Biochemist: The target is a SigE family RNA polymerase sigma factor from Actinomycetes: MRLKKETVDLSFEDFARSVQPRLRRTAFVLSGDWHLAEDLTQTCLAKVFAAWGRVSRMESPDAYARRVLYRSFVDETRRSRWREWLGASAEVPERPSAESDPVLRMTLVQALGQLSAGRRAVLVLRFWEDLSVDQTAEVLGCTAGTVKSQTARGLSSMRRLLGGTALEEASAHGAGARGRWEW

The starting design is a minibinder of 73 residues: PLDDFDEDDEAELISFFAMIYYESLSDDDDDDDDDERAERIARTLRLLYALSGGNPSLYRLARRRFMRAVRRR

Computed backbone of the complex, before any changes:
Amino acid sequence: MRLKKETVDLSFEDFARSVQPRLRRTAFVLSGDWHLAEDLTQTCLAKVFAAWGRVSRMESPDAYARRVLYRSFVDETRRSRWREWLGASAEVPERPSAESDPVLRMTLVQALGQLSAGRRAVLVLRFWEDLSVDQTAEVLGCTAGTVKSQTARGLSSMRRLLGGTALEEASAHGAGARGRWEW
Amino acid sequence: PLDDFDEDDEAELISFFAMIYYESLSDDDDDDDDDERAERIARTLRLLYALSGGNPSLYRLARRRFMRAVRRR
């Protein structure tokens, strides 16, 4: 839903315009699918709009919106509506092409999508949002120990899913070729 | 809808995966010393260059984001 900027709520419209691009990208990284990402983003903004009177007075409305996004993602994955869709593939991806960065990046997004929703959310919060273990635990409503164990398991799974792939070959190739690097 | 990843957005995505790779290289029971950390950074920068597809502008943007993230940890 979009507000008219002239008379009703210019603050929310300006806020939504400023945060929507990053919310959409984060939703895509979380879901691996632009259709789901759009749905999640719209749900998030609708919730922020419904609470705007309170949210606009917060220290960081941006942080609130991001928390709503992650909470909505976790909630939707627990509901049957999303659980079946997000869990559709259990197969290891085929080896990516050795050609270009767009194919390699999509392979990484697909590998992330092989993780459980919880592990995926933990990795995105820890490394996309750069949150601490404690901050991540607060957002997800779990313990710091759970965040630590899910981080370790998520990192191990990502390494295994990408083992023997162009990712490992690209890393090893740079080292073995003695190619020039820019720092 | 203008949902494309521009070059800054691609750099952010590449930096995110670089951080995952960097963290995956640590042992659970190791304390980093300067040499171990430098080796992990160097290996990760090689990957980051590959992920950038040889694009110097994208590589520099992603490297800057990655190095900021490493310093914060």

Where does it sit?

Structural biologist: On a mostly helical surface. The binder's first helix lays Leu13, Phe16, Phe17 and Ile20 against a hydrophobic patch that includes target Leu108, Val109, Phe127, Trp128 and Met158. Around it, acidic binder residues pair with target Arg22, Arg25 and Arg105, while the second helix reaches target Leu104, Leu167 and Trp181. Every structure and change in binding here is computed, not measured.

Biochemist: The first candidate makes the binder edits Glu10Lys and Phe17Trp. Is predicted binding tighter, looser or the same?

Structural biologist: Looser, so the starting design remains the parent. Lys10 loses the salt bridge to target Arg105. Trp17 keeps target Leu108 but trades Val109 and Met158 for Leu162, and the binder shifts. Either the reversed charge or the larger ring could be responsible.

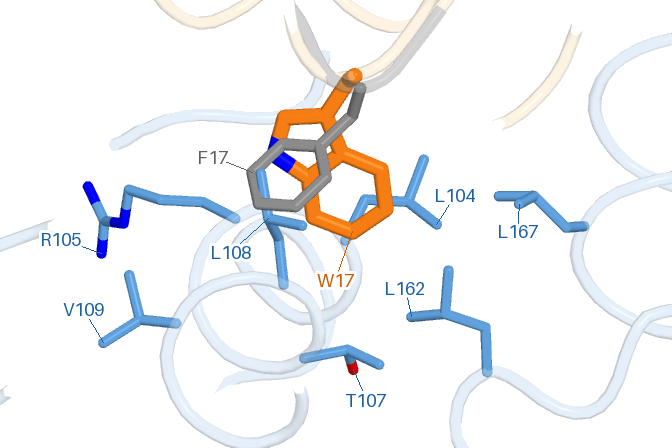
Phe17Trp near target Leu108, Val109 and Leu162, with the old side chain gray, the new one orange and target residues blue. Here and below, any dashes link polar atoms that lie close in one sampled model; the discussion ignores those that don't recur across predictions.

Biochemist: In the model, do Glu10Asp and Tyr21Arg tighten or loosen the complex?

Structural biologist: They loosen it. Asp10 still pairs with target Arg105. Arg21, replacing a first-helix tyrosine with no stable partner, hydrogen-bonds to the backbone of target Glu182 and Trp183. However, the binder moves and its Ile20 leaves target Phe127, so the new contacts may come at the expense of central packing.

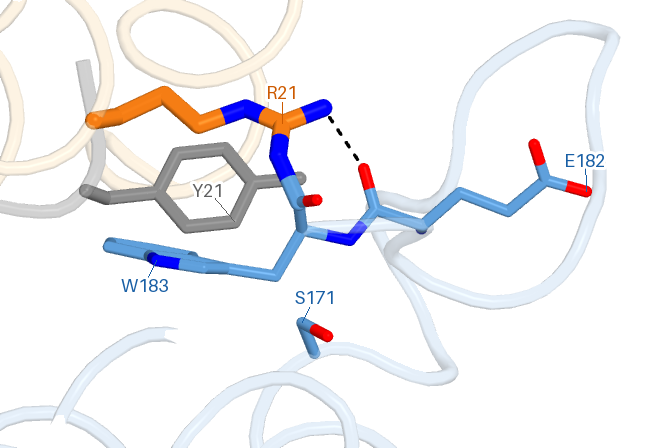
Tyr21Arg with target Ser171, Glu182 and Trp183.

Biochemist: Is Arg46Glu expected to outperform the parent?

Structural biologist: Yes, it is predicted to bind better and becomes the parent. On the second helix, Arg46 only grazes target Ser171, whereas Glu46 rests against target Trp181. Binder Arg63 also gains a salt bridge to target Glu182. The shorter, acidic side chain may accommodate the target's C-terminal stretch better.

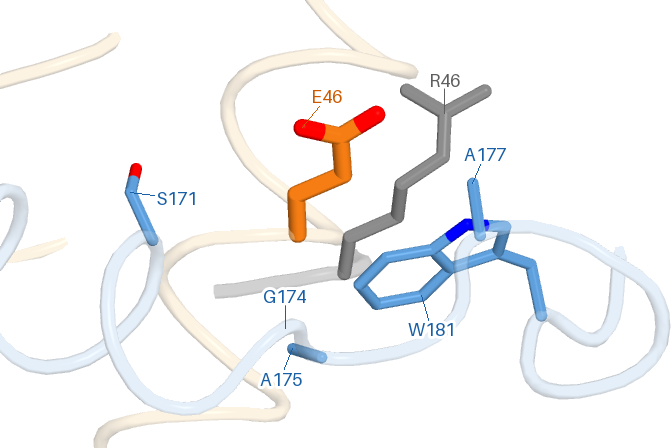
Arg46Glu with target Ser171, Gly174 and Trp181.

Biochemist: Up, down or flat: predicted binding after Leu25Ala and Ala50Val?

Structural biologist: Down. Binder position 25 still just brushes target Arg159, and position 50 still meets target Ala170. Elsewhere, binder Met19 loses target Phe127 and binder Arg63 loses its salt bridge. Valine suits helices less than alanine does, but the local contacts don't explain the decline.

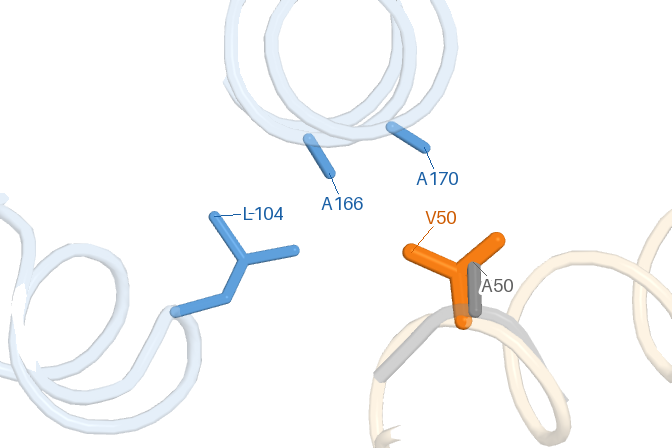
Ala50Val with target Leu104, Ala166 and Ala170.

Biochemist: What is the verdict on Asp4Asn with Ser52Asp?

Structural biologist: About the same predicted binding, so neither is kept. In the binder's opening loop, neutral Asn4 gives up a salt bridge to target Arg24. Position 52 on the second helix has no lasting target contact either way. That exposed-looking charge pair seems dispensable.

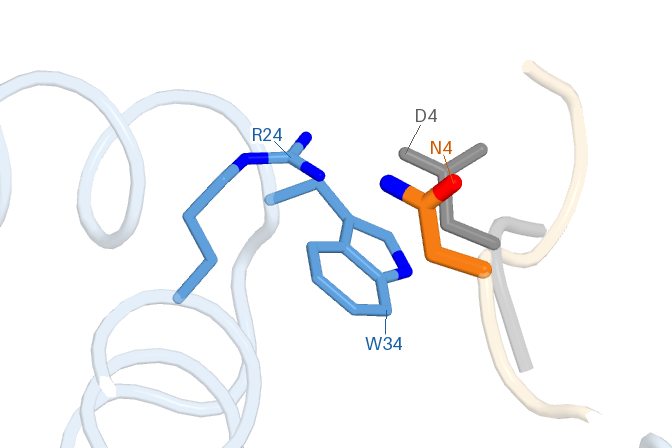
Asp4Asn with target Arg24 and Trp34.

Biochemist: Do Glu10Ser and Leu47Phe tighten or loosen the modelled complex?

Structural biologist: Neither; predicted binding is about level, and the parent stays. Ser10 cannot form the salt bridge to target Arg105, Phe47 lies against target Leu167 as leucine does, and the binder shifts. Both edits may be tolerated, or one may offset the other.

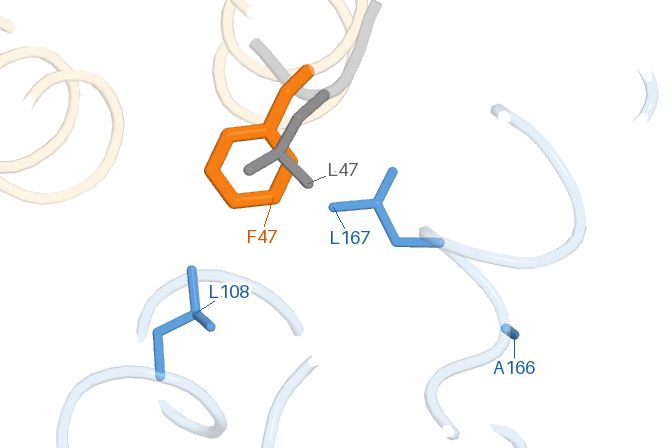
Leu47Phe with target Leu108, Ala166 and Leu167.

Biochemist: Does Asp9Gln alone beat the parent?

Structural biologist: No, it is predicted to be on par and is set aside. Gln9, on the first helix, stays against target Arg25 without the salt bridge. Binder Leu2 and Ile14 gain packing with target Phe28 and Arg105, respectively, while binder Arg63 loses its charge partner. A negative charge at position 9 appears optional.

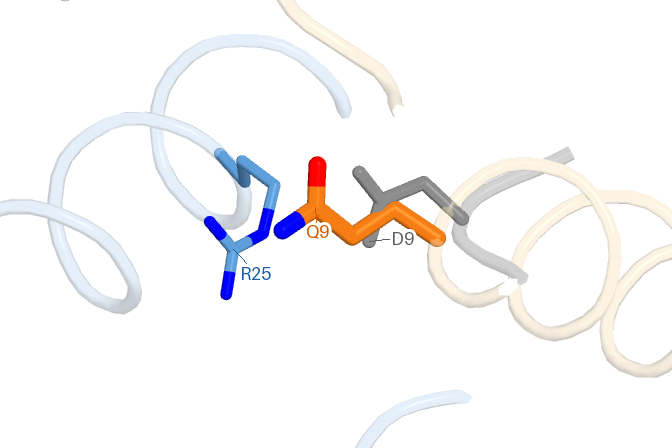
Asp9Gln beside target Arg25.

Biochemist: With Asp9Tyr and Phe17Tyr, does computed binding go up, go down or stay flat?

Structural biologist: Down. Tyr9 loses the salt bridge to target Arg25 and reaches target Trp128, which binder Leu13 no longer touches. Tyr17 keeps target Leu108 but exchanges Val109 and Met158 for Leu112. A hydroxyl may be unwelcome in that greasy patch, or Tyr9 may crowd out Leu13.

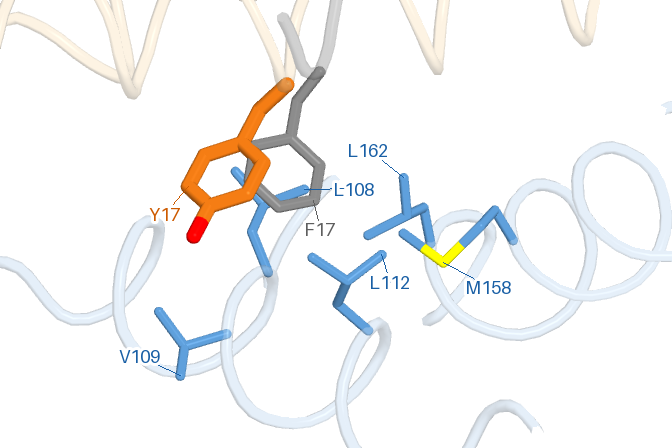
Phe17Tyr with target Leu108, Val109, Leu112 and Met158.

Biochemist: Leu2Ala with Arg73His: tighter, looser or the same?

Structural biologist: Much the same in the prediction, so the parent stands. Ala2 makes a backbone hydrogen bond to target Arg24. At the binder's other end, His73 loses arginine's salt bridge to target Asp130 and its hydrogen bond to the backbone of target Arg126. Removing a positive charge near that target arginine may compensate.

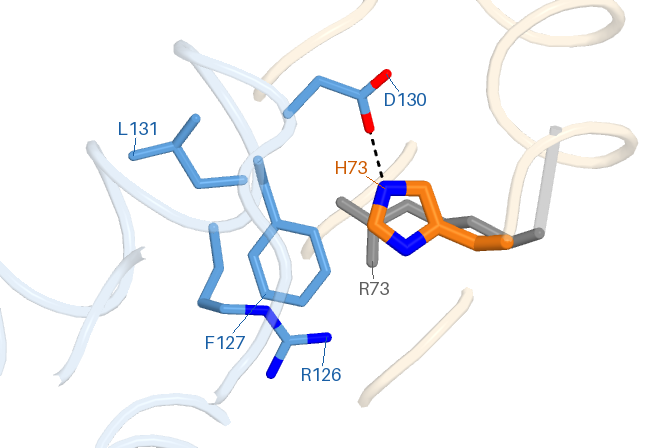
Arg73His with target Arg126, Phe127 and Asp130.

Biochemist: Does the model tighten or loosen the complex with Leu2Phe and Arg63Asn?

Structural biologist: Neither appreciably, and they are not carried forward. Where Leu2 skims target Trp34, Phe2 settles against target Phe28, Arg105, Met106 and Val109. On the third helix, Asn63 loses arginine's hold on target Glu182. The gain and loss may cancel, or both may matter little.

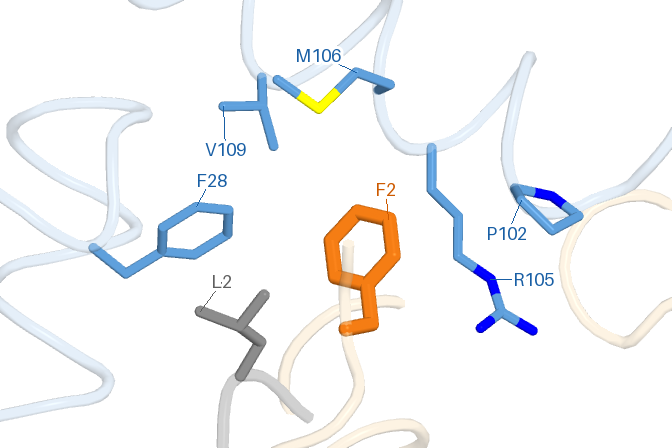
Leu2Phe near target Phe28, Arg105, Met106 and Val109, with the old binder laid onto the new pose.

Biochemist: Is it fair to say Glu12Phe outperforms the parent?

Structural biologist: No, it is predicted to bind far worse. Both side chains touch target Trp128, but phenylalanine cannot keep the salt bridge to target Arg22, and the binder changes position. This lone edit suggests that glutamate helps orient the first helix at the basic rim of the patch.

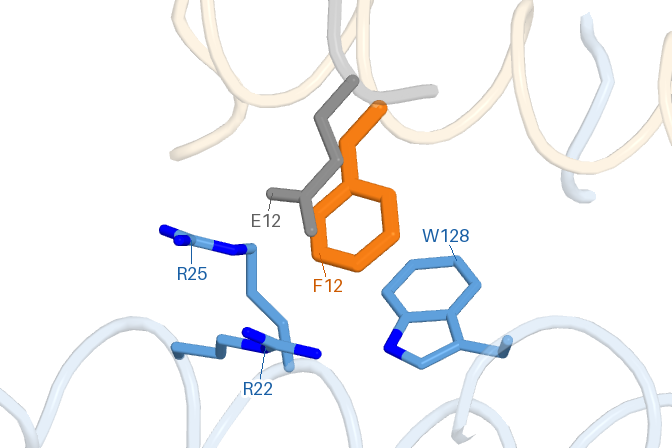
Glu12Phe with target Arg22, Arg25 and Trp128.

Biochemist: Up, down or flat for Leu13Ala with Glu46Arg?

Structural biologist: Far down in predicted binding. The model cannot place this candidate reliably, so its contacts are unknown. In the parent, Leu13 nestles against target Arg105, Val109 and Trp128, and Glu46 meets target Trp181. Reversing the earlier edit probably costs something, and shrinking leucine to alanine plausibly adds a gap in the interface.

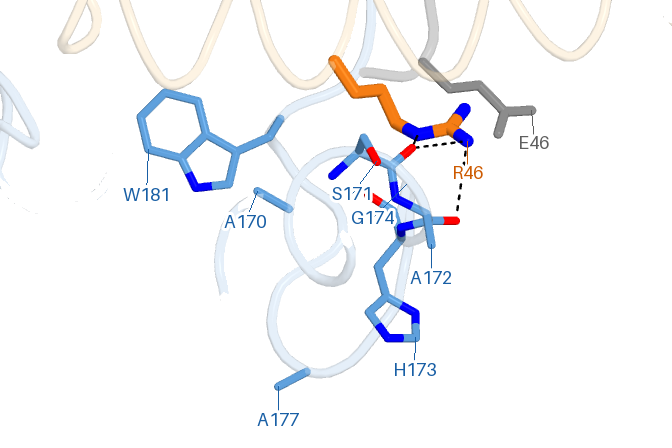
Glu46Arg with target Ser171, Gly174 and Trp181.

Biochemist: What is your verdict on Asp9Gln with Leu51Ala?

Structural biologist: Tighter in the model, and this becomes the parent. Gln9 again lies against target Arg25 without a salt bridge. On the second helix, Ala51 only brushes target Leu104 and Leu108, where leucine presses against them. Since Asp9Gln alone is neutral, Leu51Ala appears to make the difference, at least alongside Gln9. Less bulk may let the helix seat more comfortably.

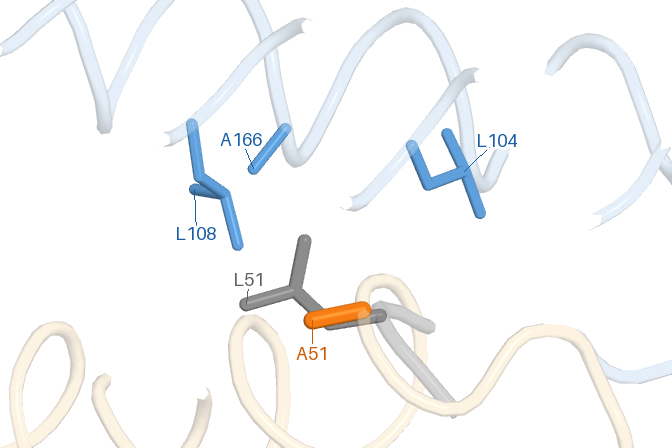
Leu51Ala with target Leu104, Leu108 and Ala166.

Biochemist: Do Glu46Arg and Tyr49Trp tighten or loosen the predicted complex?

Structural biologist: They loosen it. Arg46 hydrogen-bonds to the backbone of target Ser171 and touches target Gly174 and Trp181. Trp49 also reaches that tryptophan, whereas tyrosine has no regular partner. Binder Glu10 loses packing against target Arg105. The added contacts don't explain the result, though it fits the earlier preference for Glu46.

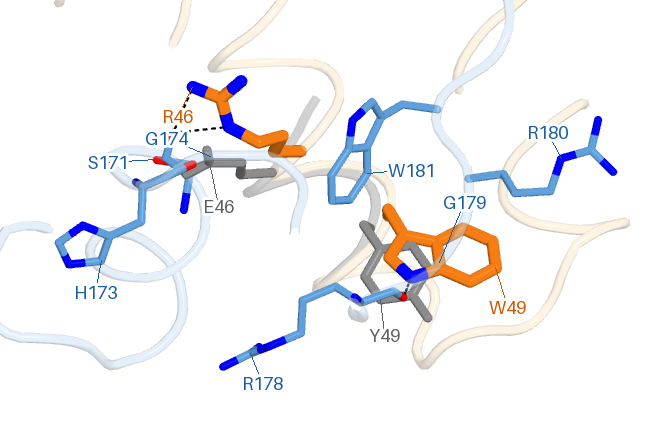
Glu46Arg and Tyr49Trp with target Ser171, Gly174 and Trp181.

Biochemist: Does Ser15Val with Glu46Arg do better than the parent?

Structural biologist: No, its predicted binding is far weaker. Position 15, on the first helix, makes no consistent target contact with either side chain. Arg46 again engages target Ser171, while binder Tyr21 moves from target Leu162 toward Glu168 and Ser171. Trading hydrophobic packing for polar contacts may hurt, but the size of the drop is unexplained.

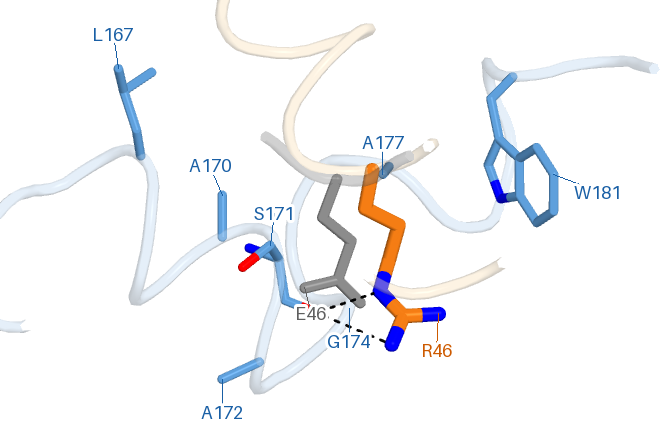
Glu46Arg with target Leu167, Ser171 and Gly174.

Biochemist: Is modelled binding up, down or flat after Glu10Lys and Leu45Val?

Structural biologist: Down. Lys10 loses both packing and the salt bridge with target Arg105, and position 45 has no stable target partner before or after. The binder shifts, and its Phe5 leaves target Phe28. Both lysine candidates fare poorly while the serine one holds level, which suggests charge repulsion, although lysine is never tried alone.

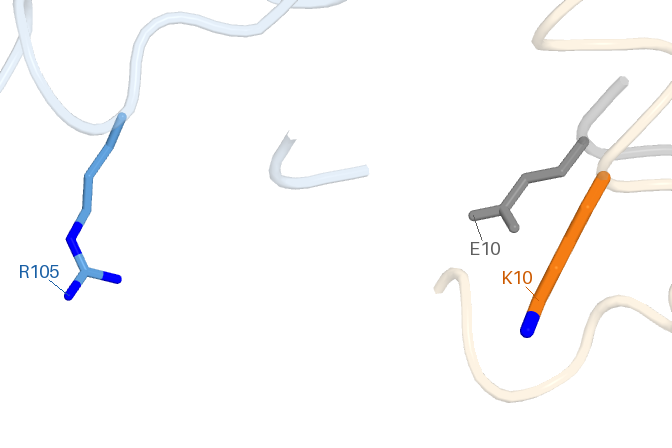
Glu10Lys beside target Arg105.

Biochemist: Asp4Gly with Ile41Val: tighter, looser or the same?

Structural biologist: Tighter, by prediction, and both are kept. Gly4 drops the salt bridge to target Arg24 and lightly touches target Arg25 and Trp34. Position 41, on the second helix, has no persistent target contact either way. Binder Ser24 gains a backbone hydrogen bond to target Arg159. A more flexible loop or altered packing within the binder could help; these edits cannot be separated.

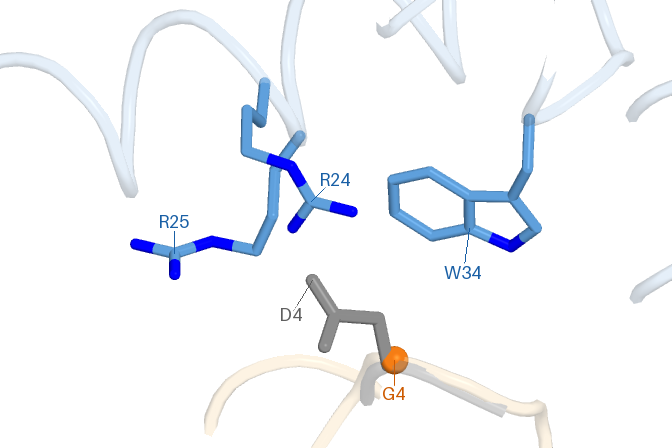
Asp4Gly with target Arg24, Arg25 and Trp34.

Biochemist: Which design comes out best overall?

Structural biologist: The one carrying Asp4Gly, Asp9Gln, Ile41Val, Arg46Glu and Leu51Ala. It is predicted to bind far better than the start, with a confidently modelled interface: PLDGFDEDQEAELISFFAMIYYESLSDDDDDDDDDERAERVARTLELLYAASGGNPSLYRLARRRFMRAVRRR

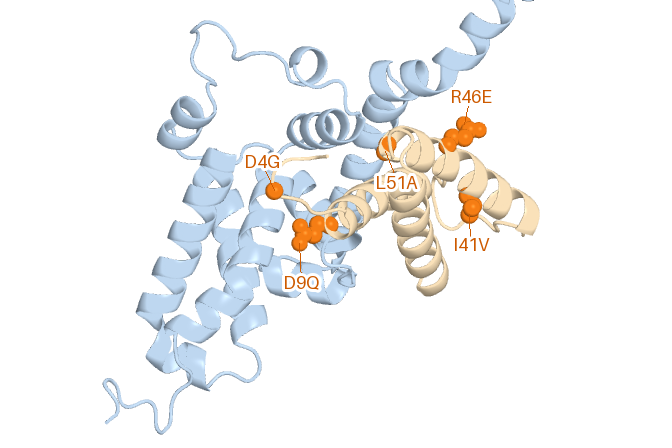
The whole final complex, with the target pale blue, the binder pale orange and side chains that differ from the start as orange spheres.

Biochemist: So what does this target want from a binder?

Structural biologist: The predictions favor a hydrophobic face on the first helix. Binder Leu13 and Phe16 cover target Trp128, Phe17 meets target Leu108, Val109 and Met158, and Ile20 meets target Phe127 and Leu155. Binder Phe5 extends this to target Phe28 and Trp34, and binder Tyr21 and Leu47 reach target Leu167. Positions 5, 16 and 20 are never edited, so their importance is inferred from contacts alone.

Around that face, the favored design pairs Glu10 with target Arg105, Asp27 with target Arg159, and Arg72 and Arg73 with target Asp130. The predictions prefer glutamate at binder positions 12 and 46, although their respective contacts with target Arg22 and Trp181 are not evident in the final complex. They also favor a small side chain at 51, while positions 4 and 9 need no charge.

Biochemist: And what should a designer avoid?

Structural biologist: The predictions argue most directly against phenylalanine at binder position 12 and arginine at 46. Paired edits also caution against lysine at 10, alanine at 13, a larger or more polar ring at 17, and arginine at 21. Overall, they favor preserving the central hydrophobic fit over collecting extra contacts at its edges.